The target was the ABM domain-containing protein from Oscillospiraceae, and the binder was a 65-residue minibinder.

Target sequence: MIAVLFEVTLREGCRDEYHALGQSVRQALSHQPGFLGGSSYRSAQNENVELSINYWADEAAAAQWRNHAEHRIRQNIGRKKLFRSYRVTVLQPIRTYTETQRDEAPDDSNQYFCPGK

Starting binder: SPPTQQDAFEMIQAAYDLFNEVDDAIKANPGDKKLEALLDATFKLLLALFAFKPYLREQDEKANQ

In silico complex, binder last:
Amino acid sequence: MIAVLFEVTLREGCRDEYHALGQSVRQALSHQPGFLGGSSYRSAQNENVELSINYWADEAAAAQWRNHAEHRIRQNIGRKKLFRSYRVTVLQPIRTYTETQRDEAPDDSNQYFCPGK
Amino acid sequence: SPPTQQDAFEMIQAAYDLFNEVDDAIKANPGDKKLEALLDATFKLLLALFAFKPYLREQDEKANQ
């Protein structure tokens, strides 16, 4: 499993158009092989900065999406009309756990929050 | 017959080709207000076409239920 972070600084006045394009991305992703889910966020410190996090089964699945002809069109029109700058970071999770799914949680965290386990 | 997912993609490709031609014309004619308006219009058309594809998929799924 890998995560792909997209951090974007938007051009002024284009947030609605960015979100409209983002809706088409989310709908296409729901049918994309190897997509495991994702979320989008706006920076609390700068309303023109947004983050998208998408999870993929592997880098091959992420590459198929990145190179999809239709998505390449979205990338190019975004670069021309919407993005002042952006950064992509590809991450391999070291561990993932929640308040209830503790199998990968560190022992010190489990000892503190889940005593007797 | 209603448009297909392939028909929608072909429309997107055609609008994208126009977008690129207009963008190239702007590079050759910086500050041309008509070309800038045309680029903005083709961009908005592309946004609309991208929104149209999920609608077509939804109709196909309902037809297969």
């Amino acid at each position: 499993m890998i995560a792909v972070l997209f951090e974007v600084t938007l051009r002024e006045g284009c947030r609605d158009e960015y979100h409209a394009l983002g809706q088409s991305v989310r709908q296409a992703l729901s049918h994309q092989p190897g997509f495991l889910g994702g979320s989008s966020y706006r920076s609390a410190q700068n309303e023109n900065v947004e983050l998208s996090i998408n999870y993929w089964a592997d880098e091959a699945a992420a590459a198929q999406w990145r190179n999809h002809a239709e998505h390449r069109i979205r990338q190019n029109i975004g670069r021309k009309k919407l993005f002042r700058s952006y950064r992509v970071t590809v991450l391999q999770p070291i561990r993932t756990y929640t308040e209830t799914q503790r199998d990968e949680a560190p022992d010190d965290s489990n000892q503190y929050f889940c005593p007797g386990k | 017959s209603p448009p297909t997912q392939q028909d929608a993609f072909e429309m997107i490709q055609a609008a994208y080709d126009l977008f690129n031609e207009v963008d190239d014309a702007i590079k050759a004619n910086p500050g041309d207000k008509k070309l800038e308006a045309l680029l903005d219009a083709t961009f908005k058309l592309l946004l609309a076409l991208f929104a149209f594809k999920p609608y077509l998929r939804e109709q196909d799924e309902k037809a297969n239920q």

Every structure and every outcome below was computed, not measured, so all statements about binding are predictions.

### Candidate 1: Y16N with F50Q

What Y16N and F50Q produced together, where the target was concerned, was much weaker predicted binding, and the starting design remained the incumbent. In that design, Y16 on the binder's helix 1 lay against the target's I73, N76 and I77 and hydrogen-bonded to N76. F50 on helix 2 packed against the target's S24, E70, I73 and R74. Neither new side chain could be placed with confidence. Both replacements gave up an aromatic ring for a smaller polar group, which may have cost nonpolar contact, but the pair could not show which change mattered more.

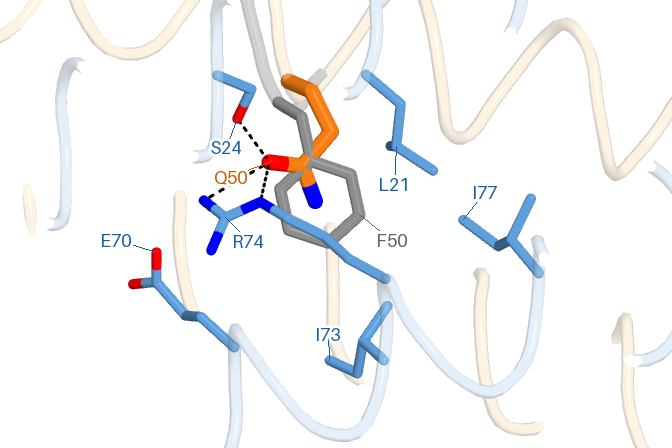
Close-up of F50Q, with the old side chain in gray, the new one in orange and target residues including L21, I73 and I77 in blue. Each close-up shows one of several predicted models, with close polar atoms joined by dashes; the description keeps to bonds found in a majority of the models.

### Candidate 2: N20D

Swapped into the incumbent, the N20D replacement was predicted to improve binding to the target, and the candidate became the new incumbent. N20, on helix 1 of the binder, had made no steady contact with the target. D20 formed a salt bridge with the target's K80. A negative charge placed near a lysine probably accounts for the gain. It came despite the loss of two contacts elsewhere: the hydrogen bond from the binder's Y16 to the target's N76, and the salt bridge from the binder's K44 to the target's E17.

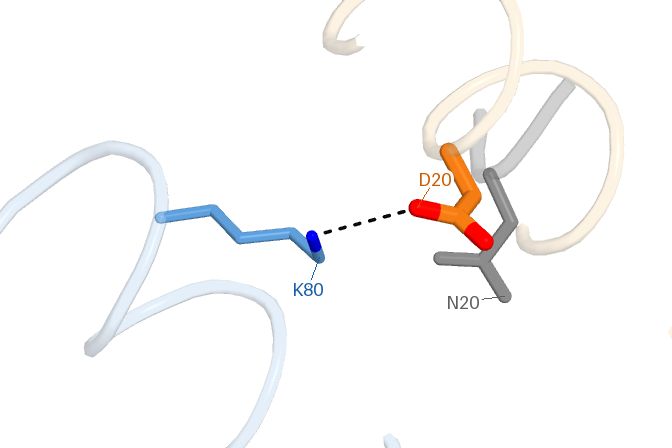
Close-up of N20D beside the target's K80.

### Candidate 3: Y16F

For the Y16F variant, binding to the target probably deteriorated, by a plain margin, and the incumbent was kept. This replacement on helix 1 removed only the tyrosine's hydroxyl group. F16 still packed against the target's I73, N76 and I77, just as Y16 had. In the incumbent, Y16 was no longer hydrogen-bonded to N76, so no such bond was there to lose. The contacts therefore do not explain the result.

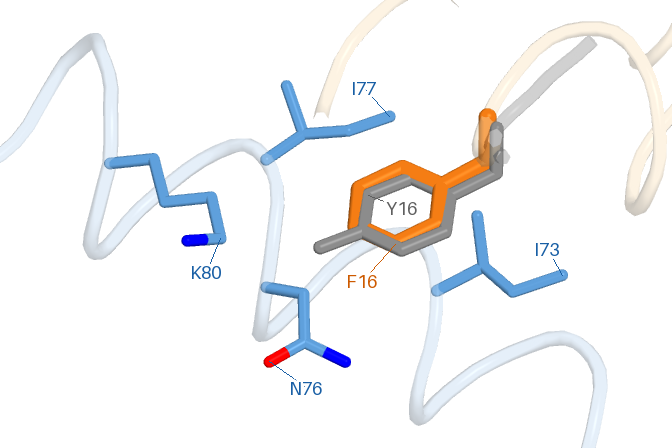
Close-up of Y16F, with the target's I73, N76, I77 and K80.

### Candidate 4: L39K with F50M

Swapping in L39K and F50M left the binder about as good a predicted binder of the target as before, and the incumbent was not replaced. Both positions are on helix 2. L39 had packed against the target's K81; K39 kept that contact, and its side chain hydrogen-bonded to the backbone of K80, but it also came close to the target's R11, a like charge. F50 had touched the target's L21, S24, E70, R74 and I77, whereas M50 touched S24, I73 and R74. Methionine is also nonpolar, which may have helped it stand in for phenylalanine, though any loss at one position could have been masked by a gain at the other.

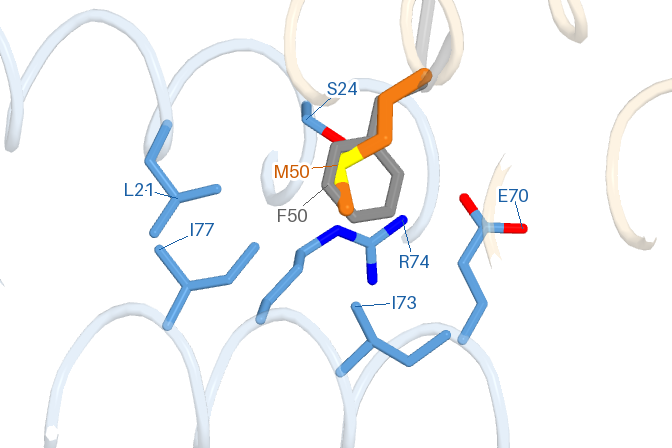
Close-up of F50M among target residues including L21, E70, I73 and R74.

### Candidate 5: L46M

Following L46M, the binder was predicted to bind the target much more weakly, and the incumbent stayed in place. L46, on helix 2, had packed against the target's I77, and M46 did the same. Nearby, the binder's F50 gained contact with the target's I73 but lost I77. That small rearrangement does not account for so large a drop, and the contacts leave it unexplained.

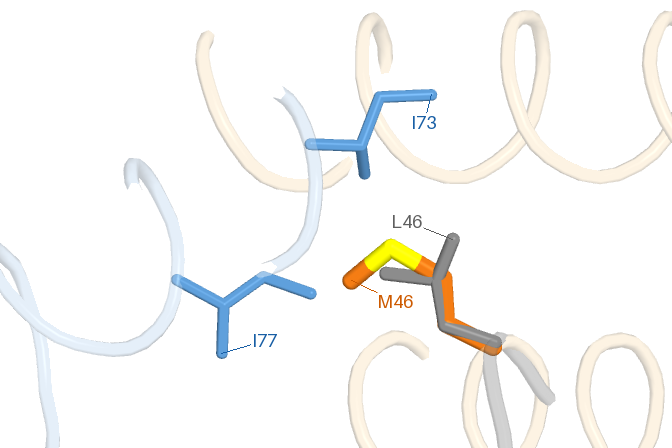
Close-up of L46M, with the target's I73 and I77.

### Candidate 6: L47V

Per the model, L47V probably left recognition of the target intact, and the incumbent was retained. L47, on helix 2, had packed against the target's A20 and L21. The shorter V47 kept A20 but no longer reached L21, while the binder's F50 picked up contact with the target's I73. Valine is smaller than leucine but still nonpolar, which may be why the change was tolerated.

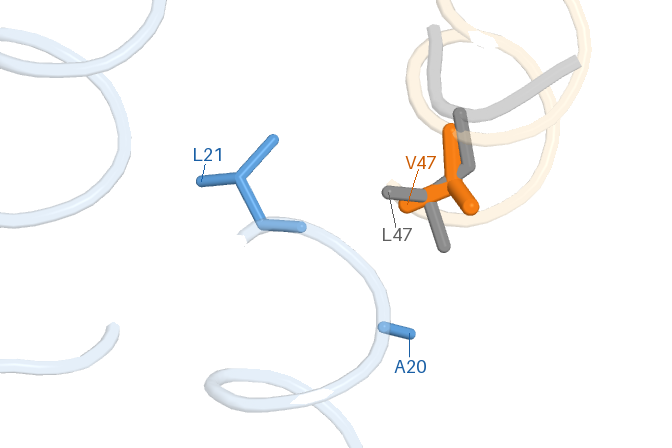
Close-up of L47V, with the target's A20 and L21.

### Candidate 7: L46N

What L46N produced, where the target was concerned, was essentially unaltered predicted binding, so the incumbent carried on. N46 remained against the target's I77, as L46 had been. Elsewhere, the binder's F43 gained contact with the target's L82, and F50 gained contact with I73. These additions may have offset the loss of a nonpolar side chain. Even so, the contacts do not show why asparagine was tolerated here when methionine, closer in character to leucine, was not.

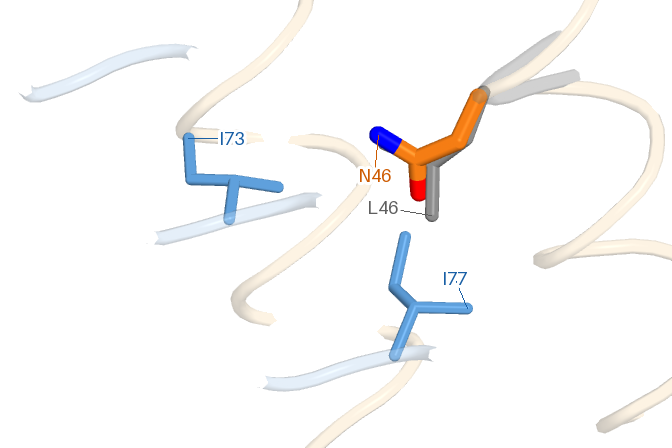
Close-up of L46N, with the target's I73 and I77.

### Candidate 8: F43P

Swapped into the incumbent, the F43P replacement was predicted to impair binding to the target severely, and it was not carried forward. F43, on helix 2, had packed against the target's E17, I77 and K81. P43 could not be placed with confidence. Proline removes the aromatic ring and also fits poorly within a helix, so both the contact surface and the helix carrying it may have suffered.

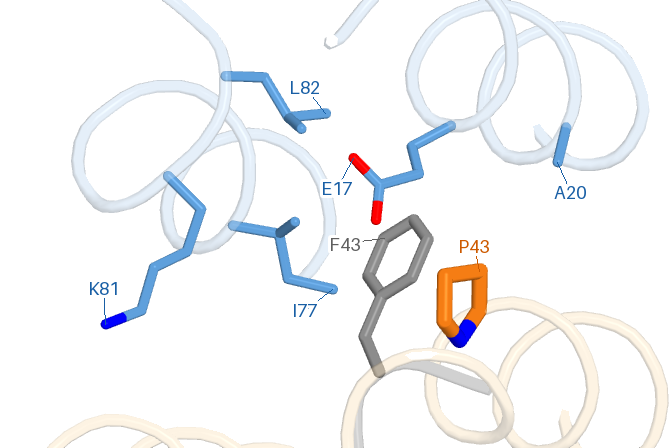
Close-up of F43P, with target residues including E17, I77, K81 and L82.

### Candidate 9: Y16N with L39F

For the variant carrying Y16N and L39F, binding to the target probably improved, and it became the new incumbent. On helix 1, Y16 had packed against the target's I73, N76 and I77; N16 kept only I73 but added a hydrogen bond to N76. On helix 2, F39 packed against the target's K81, as L39 had. The binder's D20 also gained a hydrogen bond to N76, and two close approaches of like charge disappeared: the binder's K27 to the target's K80, and D40 to E17. New polar contacts at N76 may have contributed, but the gain belongs to the pair and cannot be assigned to either replacement.

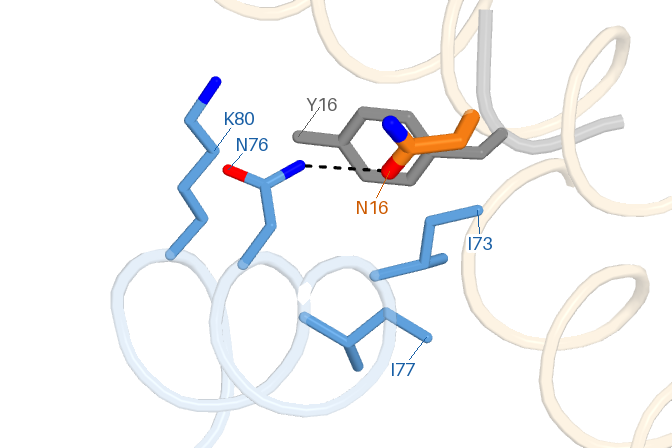
Close-up of Y16N, with the target's I73, N76, I77 and K80.

### Candidate 10: L47Q

Swapping in L47Q left the binder a much weaker predicted binder of the target, and the incumbent held. L47 now packed against the target's E17 and L21. Q47 lost both of those contacts, and its side chain instead hydrogen-bonded to the backbone of E17. The binder's F50 also lost contact with L21. A polar side chain is a poor partner for the nonpolar L21, and the single hydrogen bond probably did not compensate.

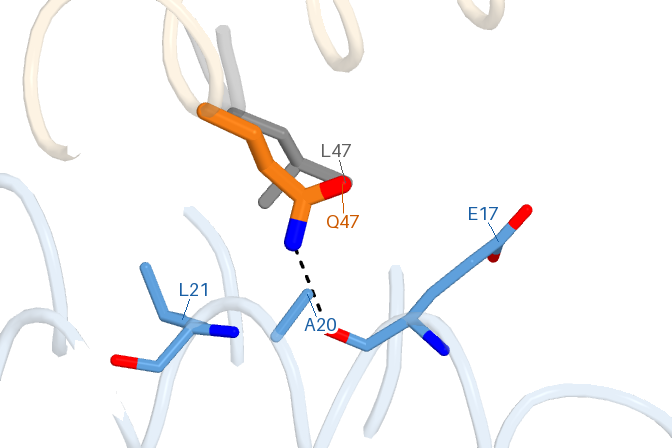
Close-up of L47Q, with the target's E17, A20 and L21.

### Candidate 11: N16A

Following N16A, the binder was predicted to bind the target more weakly, and the incumbent was unchanged. N16 had packed against the target's I73 and hydrogen-bonded to N76. A16 still met I73, but alanine's side chain cannot form a hydrogen bond. The loss of polar character beside N76 is a likely reason for the decline.

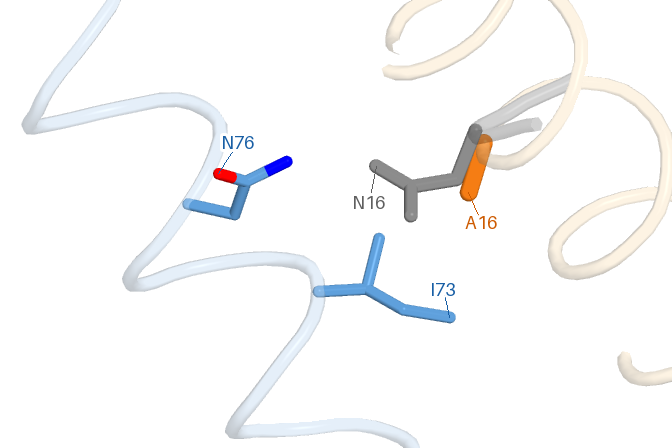
Close-up of N16A, with the target's I73 and N76.

### Candidate 12: N16Y

Per the model, N16Y probably impaired recognition of the target, and by a large margin, so N16 was kept. This replacement restored the starting residue, but now alongside F39. Y16 made more contacts than N16, packing against the target's I73, N76 and I77 and hydrogen-bonding to N76. However, the binder's D20 lost its hydrogen bond to N76, and F50 lost contact with I77. The larger ring may have disturbed its neighbors, so that its own added contacts did not pay off.

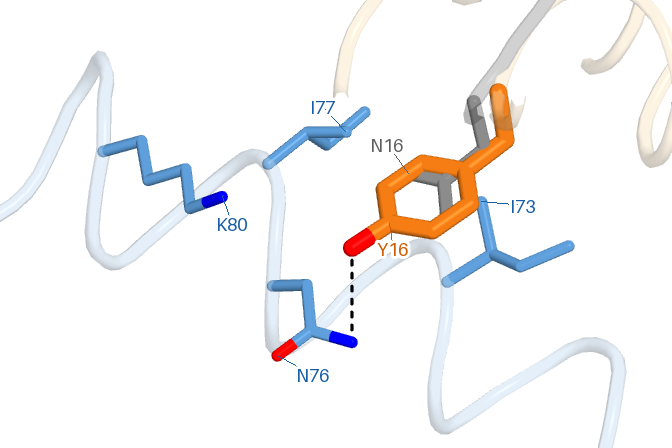
Close-up of N16Y, with the target's I73, N76, I77 and K80.

### Candidate 13: L47F

What L47F produced, where the target was concerned, was much weaker predicted binding, and the incumbent stayed. F47 kept L47's contacts with the target's E17 and L21 and added A20. Against that, the binder's F50 lost its contact with L21. The bulkier ring may have crowded this part of the interface, which would fit with the smaller valine having been tolerated earlier.

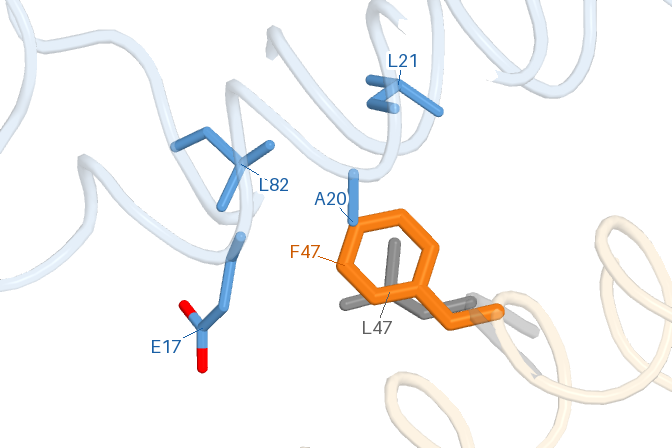
Close-up of L47F, with the target's E17, A20, L21 and L82.

### Candidate 14: N16Q with F50L

Swapped into the incumbent, the N16Q and F50L replacements together were predicted to impair binding to the target severely, and neither was adopted. Q16 kept contact with the target's I73 but lost the hydrogen bond to N76. F50 had packed against six target residues, L21, S24, E70, I73, R74 and I77; L50 kept only I73 and R74. On helix 1, the binder's F9 also lost A69 and E70, and I12 lost I73. Leucine's smaller, non-aromatic side chain may have covered too little surface, but the pair does not separate its effect from that of N16Q.

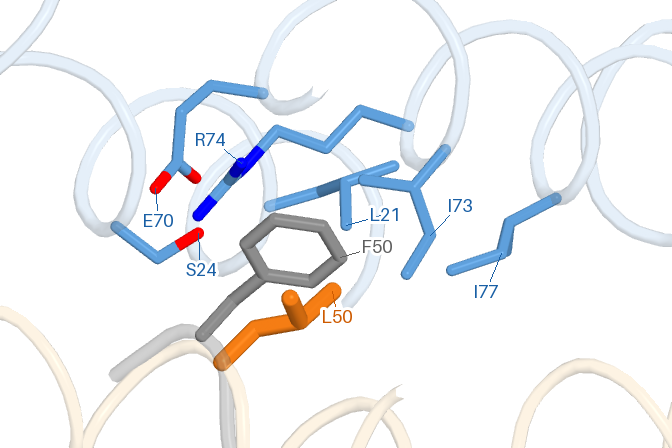
Close-up of F50L, with target residues including L21, S24, E70 and I77.

### Candidate 15: F50Q

For the F50Q variant, tested alone this time, binding to the target probably deteriorated badly, and the incumbent was retained. Q50 still packed against the target's L21, and its side chain hydrogen-bonded to S24 and R74, with a further hydrogen bond from the binder's own backbone to S24. Contact with E70, I73 and I77 was gone. The new polar contacts probably could not replace the broad nonpolar surface of the phenylalanine.

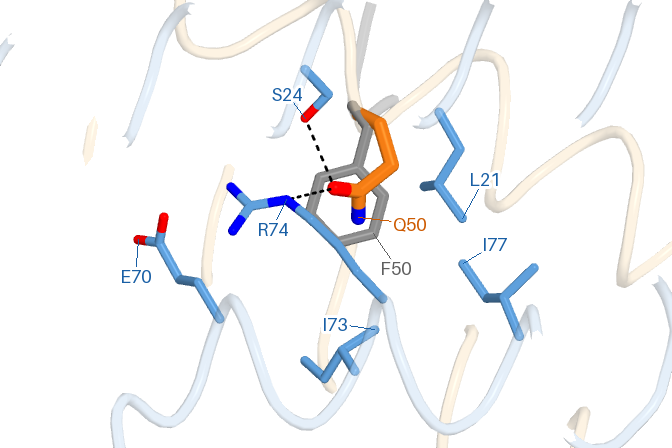
Close-up of F50Q in the later design, with target residues including L21, S24, I73 and R74.

### Candidate 16: P54S

Swapping in P54S left the binder a stronger predicted binder of the target, and it became the new incumbent. P54, on helix 2, had packed against the target's Q27. S54 hydrogen-bonded to Q27 through both its side chain and its backbone. The binder's R57 also gained contact with Q27, and E61 gained a hydrogen bond to the target's H31. Serine offers hydrogen-bonding groups that proline lacks, which probably suited the polar Q27.

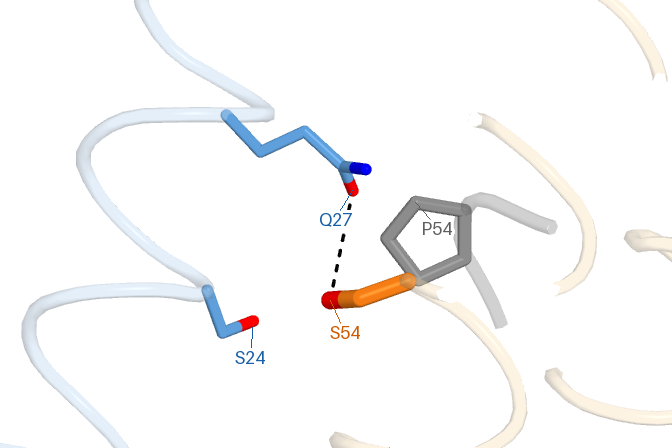
Close-up of P54S, with the target's S24 and Q27.

### Candidate 17: D20Y

Following D20Y, the binder was predicted to bind the target far more weakly, and the incumbent was kept. D20 had formed a salt bridge with the target's K80 and a hydrogen bond to N76. Y20 kept a hydrogen bond to N76 and packed against it, but lost the salt bridge. The binder's N16 also lost its hydrogen bond to N76, and K27 came close to K80, a like charge. Losing the negative charge opposite K80 is the likeliest reason.

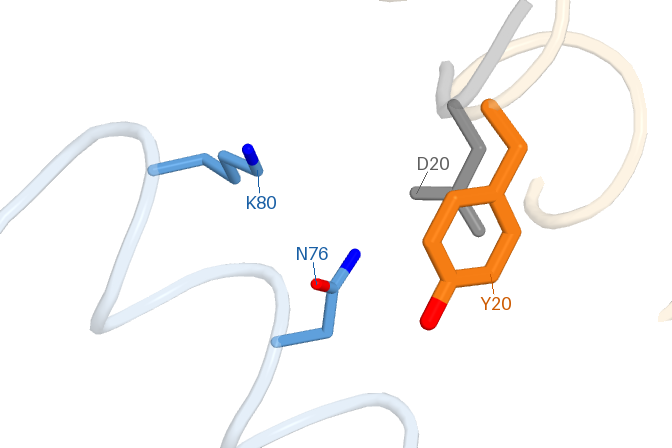
Close-up of D20Y, with the target's N76 and K80.

### Candidate 18: F50N

Per the model, F50N probably impaired recognition of the target, again by a large margin, and F50 was kept. N50 packed against the target's L21 and hydrogen-bonded to R74, but lost S24, E70, I73 and I77. Nearby, the binder's K53 no longer packed against E70, and S54 lost its backbone hydrogen bond to Q27. As with glutamine, a small polar side chain probably left too much nonpolar contact unmade.

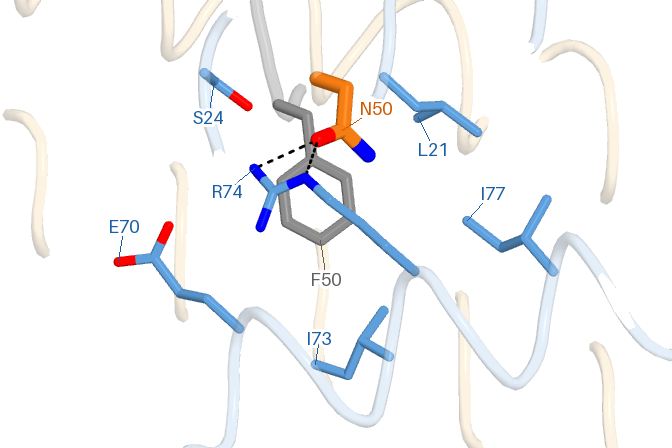
Close-up of F50N, with target residues including L21, E70, I73 and R74.

### Candidate 19: N16S

What N16S produced, where the target was concerned, was roughly unaltered predicted binding, and the incumbent was not replaced. S16 still packed against the target's I73 but did not hydrogen-bond to N76. The binder's D23 lost its salt bridge with K80, and F50 lost contact with L21. Serine, like asparagine, is small and polar, which may be why it was tolerated despite these losses.

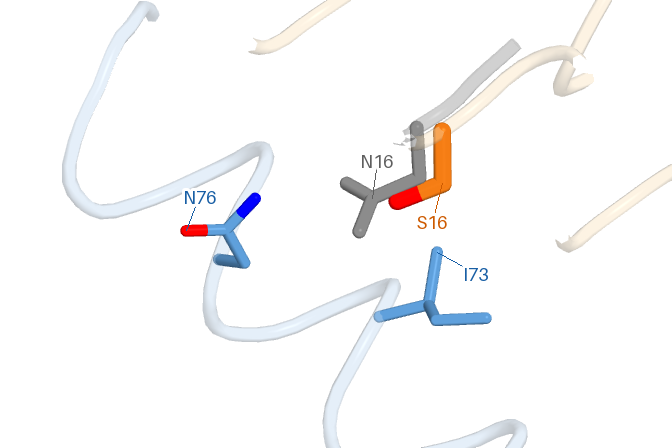
Close-up of N16S, with the target's I73 and N76.

### The best design and what the target favors

The best design was the incumbent from candidate 16, which carried Y16N, N20D, L39F and P54S. It was predicted to bind far better than the starting design.

Final binder: SPPTQQDAFEMIQAANDLFDEVDDAIKANPGDKKLEALFDATFKLLLALFAFKSYLREQDEKANQ

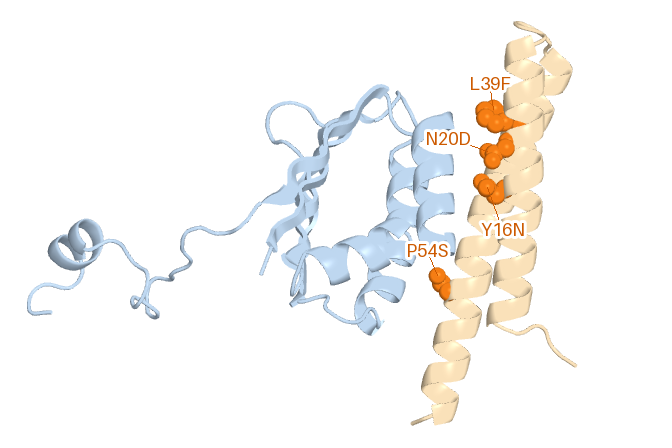
The whole final complex, with the target in pale blue, the binder in pale orange and the side chains that differ from the start shown as orange spheres.

The predictions favor a broad nonpolar face on helix 2 of the binder. Position 50 carried much of it, lying against the target's L21, I73 and I77: phenylalanine was best supported, glutamine and asparagine each failed alone, methionine passed only alongside L39K, and leucine failed only alongside N16Q. Position 47 favored a modest aliphatic side chain, leucine or valine, over glutamine or phenylalanine. At position 43 the predictions favored phenylalanine over proline, the only alternative tried.

On helix 1, they favored an acidic residue at position 20, facing the target's K80. With F39 present, position 16 favored small polar residues, asparagine or serine, over alanine or tyrosine. The value of F39 itself remains uncertain, because it was never tested apart from Y16N. At position 54, serine was favored over proline beside the target's Q27.

The predictions advise against polar replacements at positions 47 and 50, extra bulk at 47, and proline at 43. They also caution against judging by contact counts alone: N16Y and L47F added contacts of their own yet were predicted to weaken binding, and L46M fared badly with its own contact unchanged.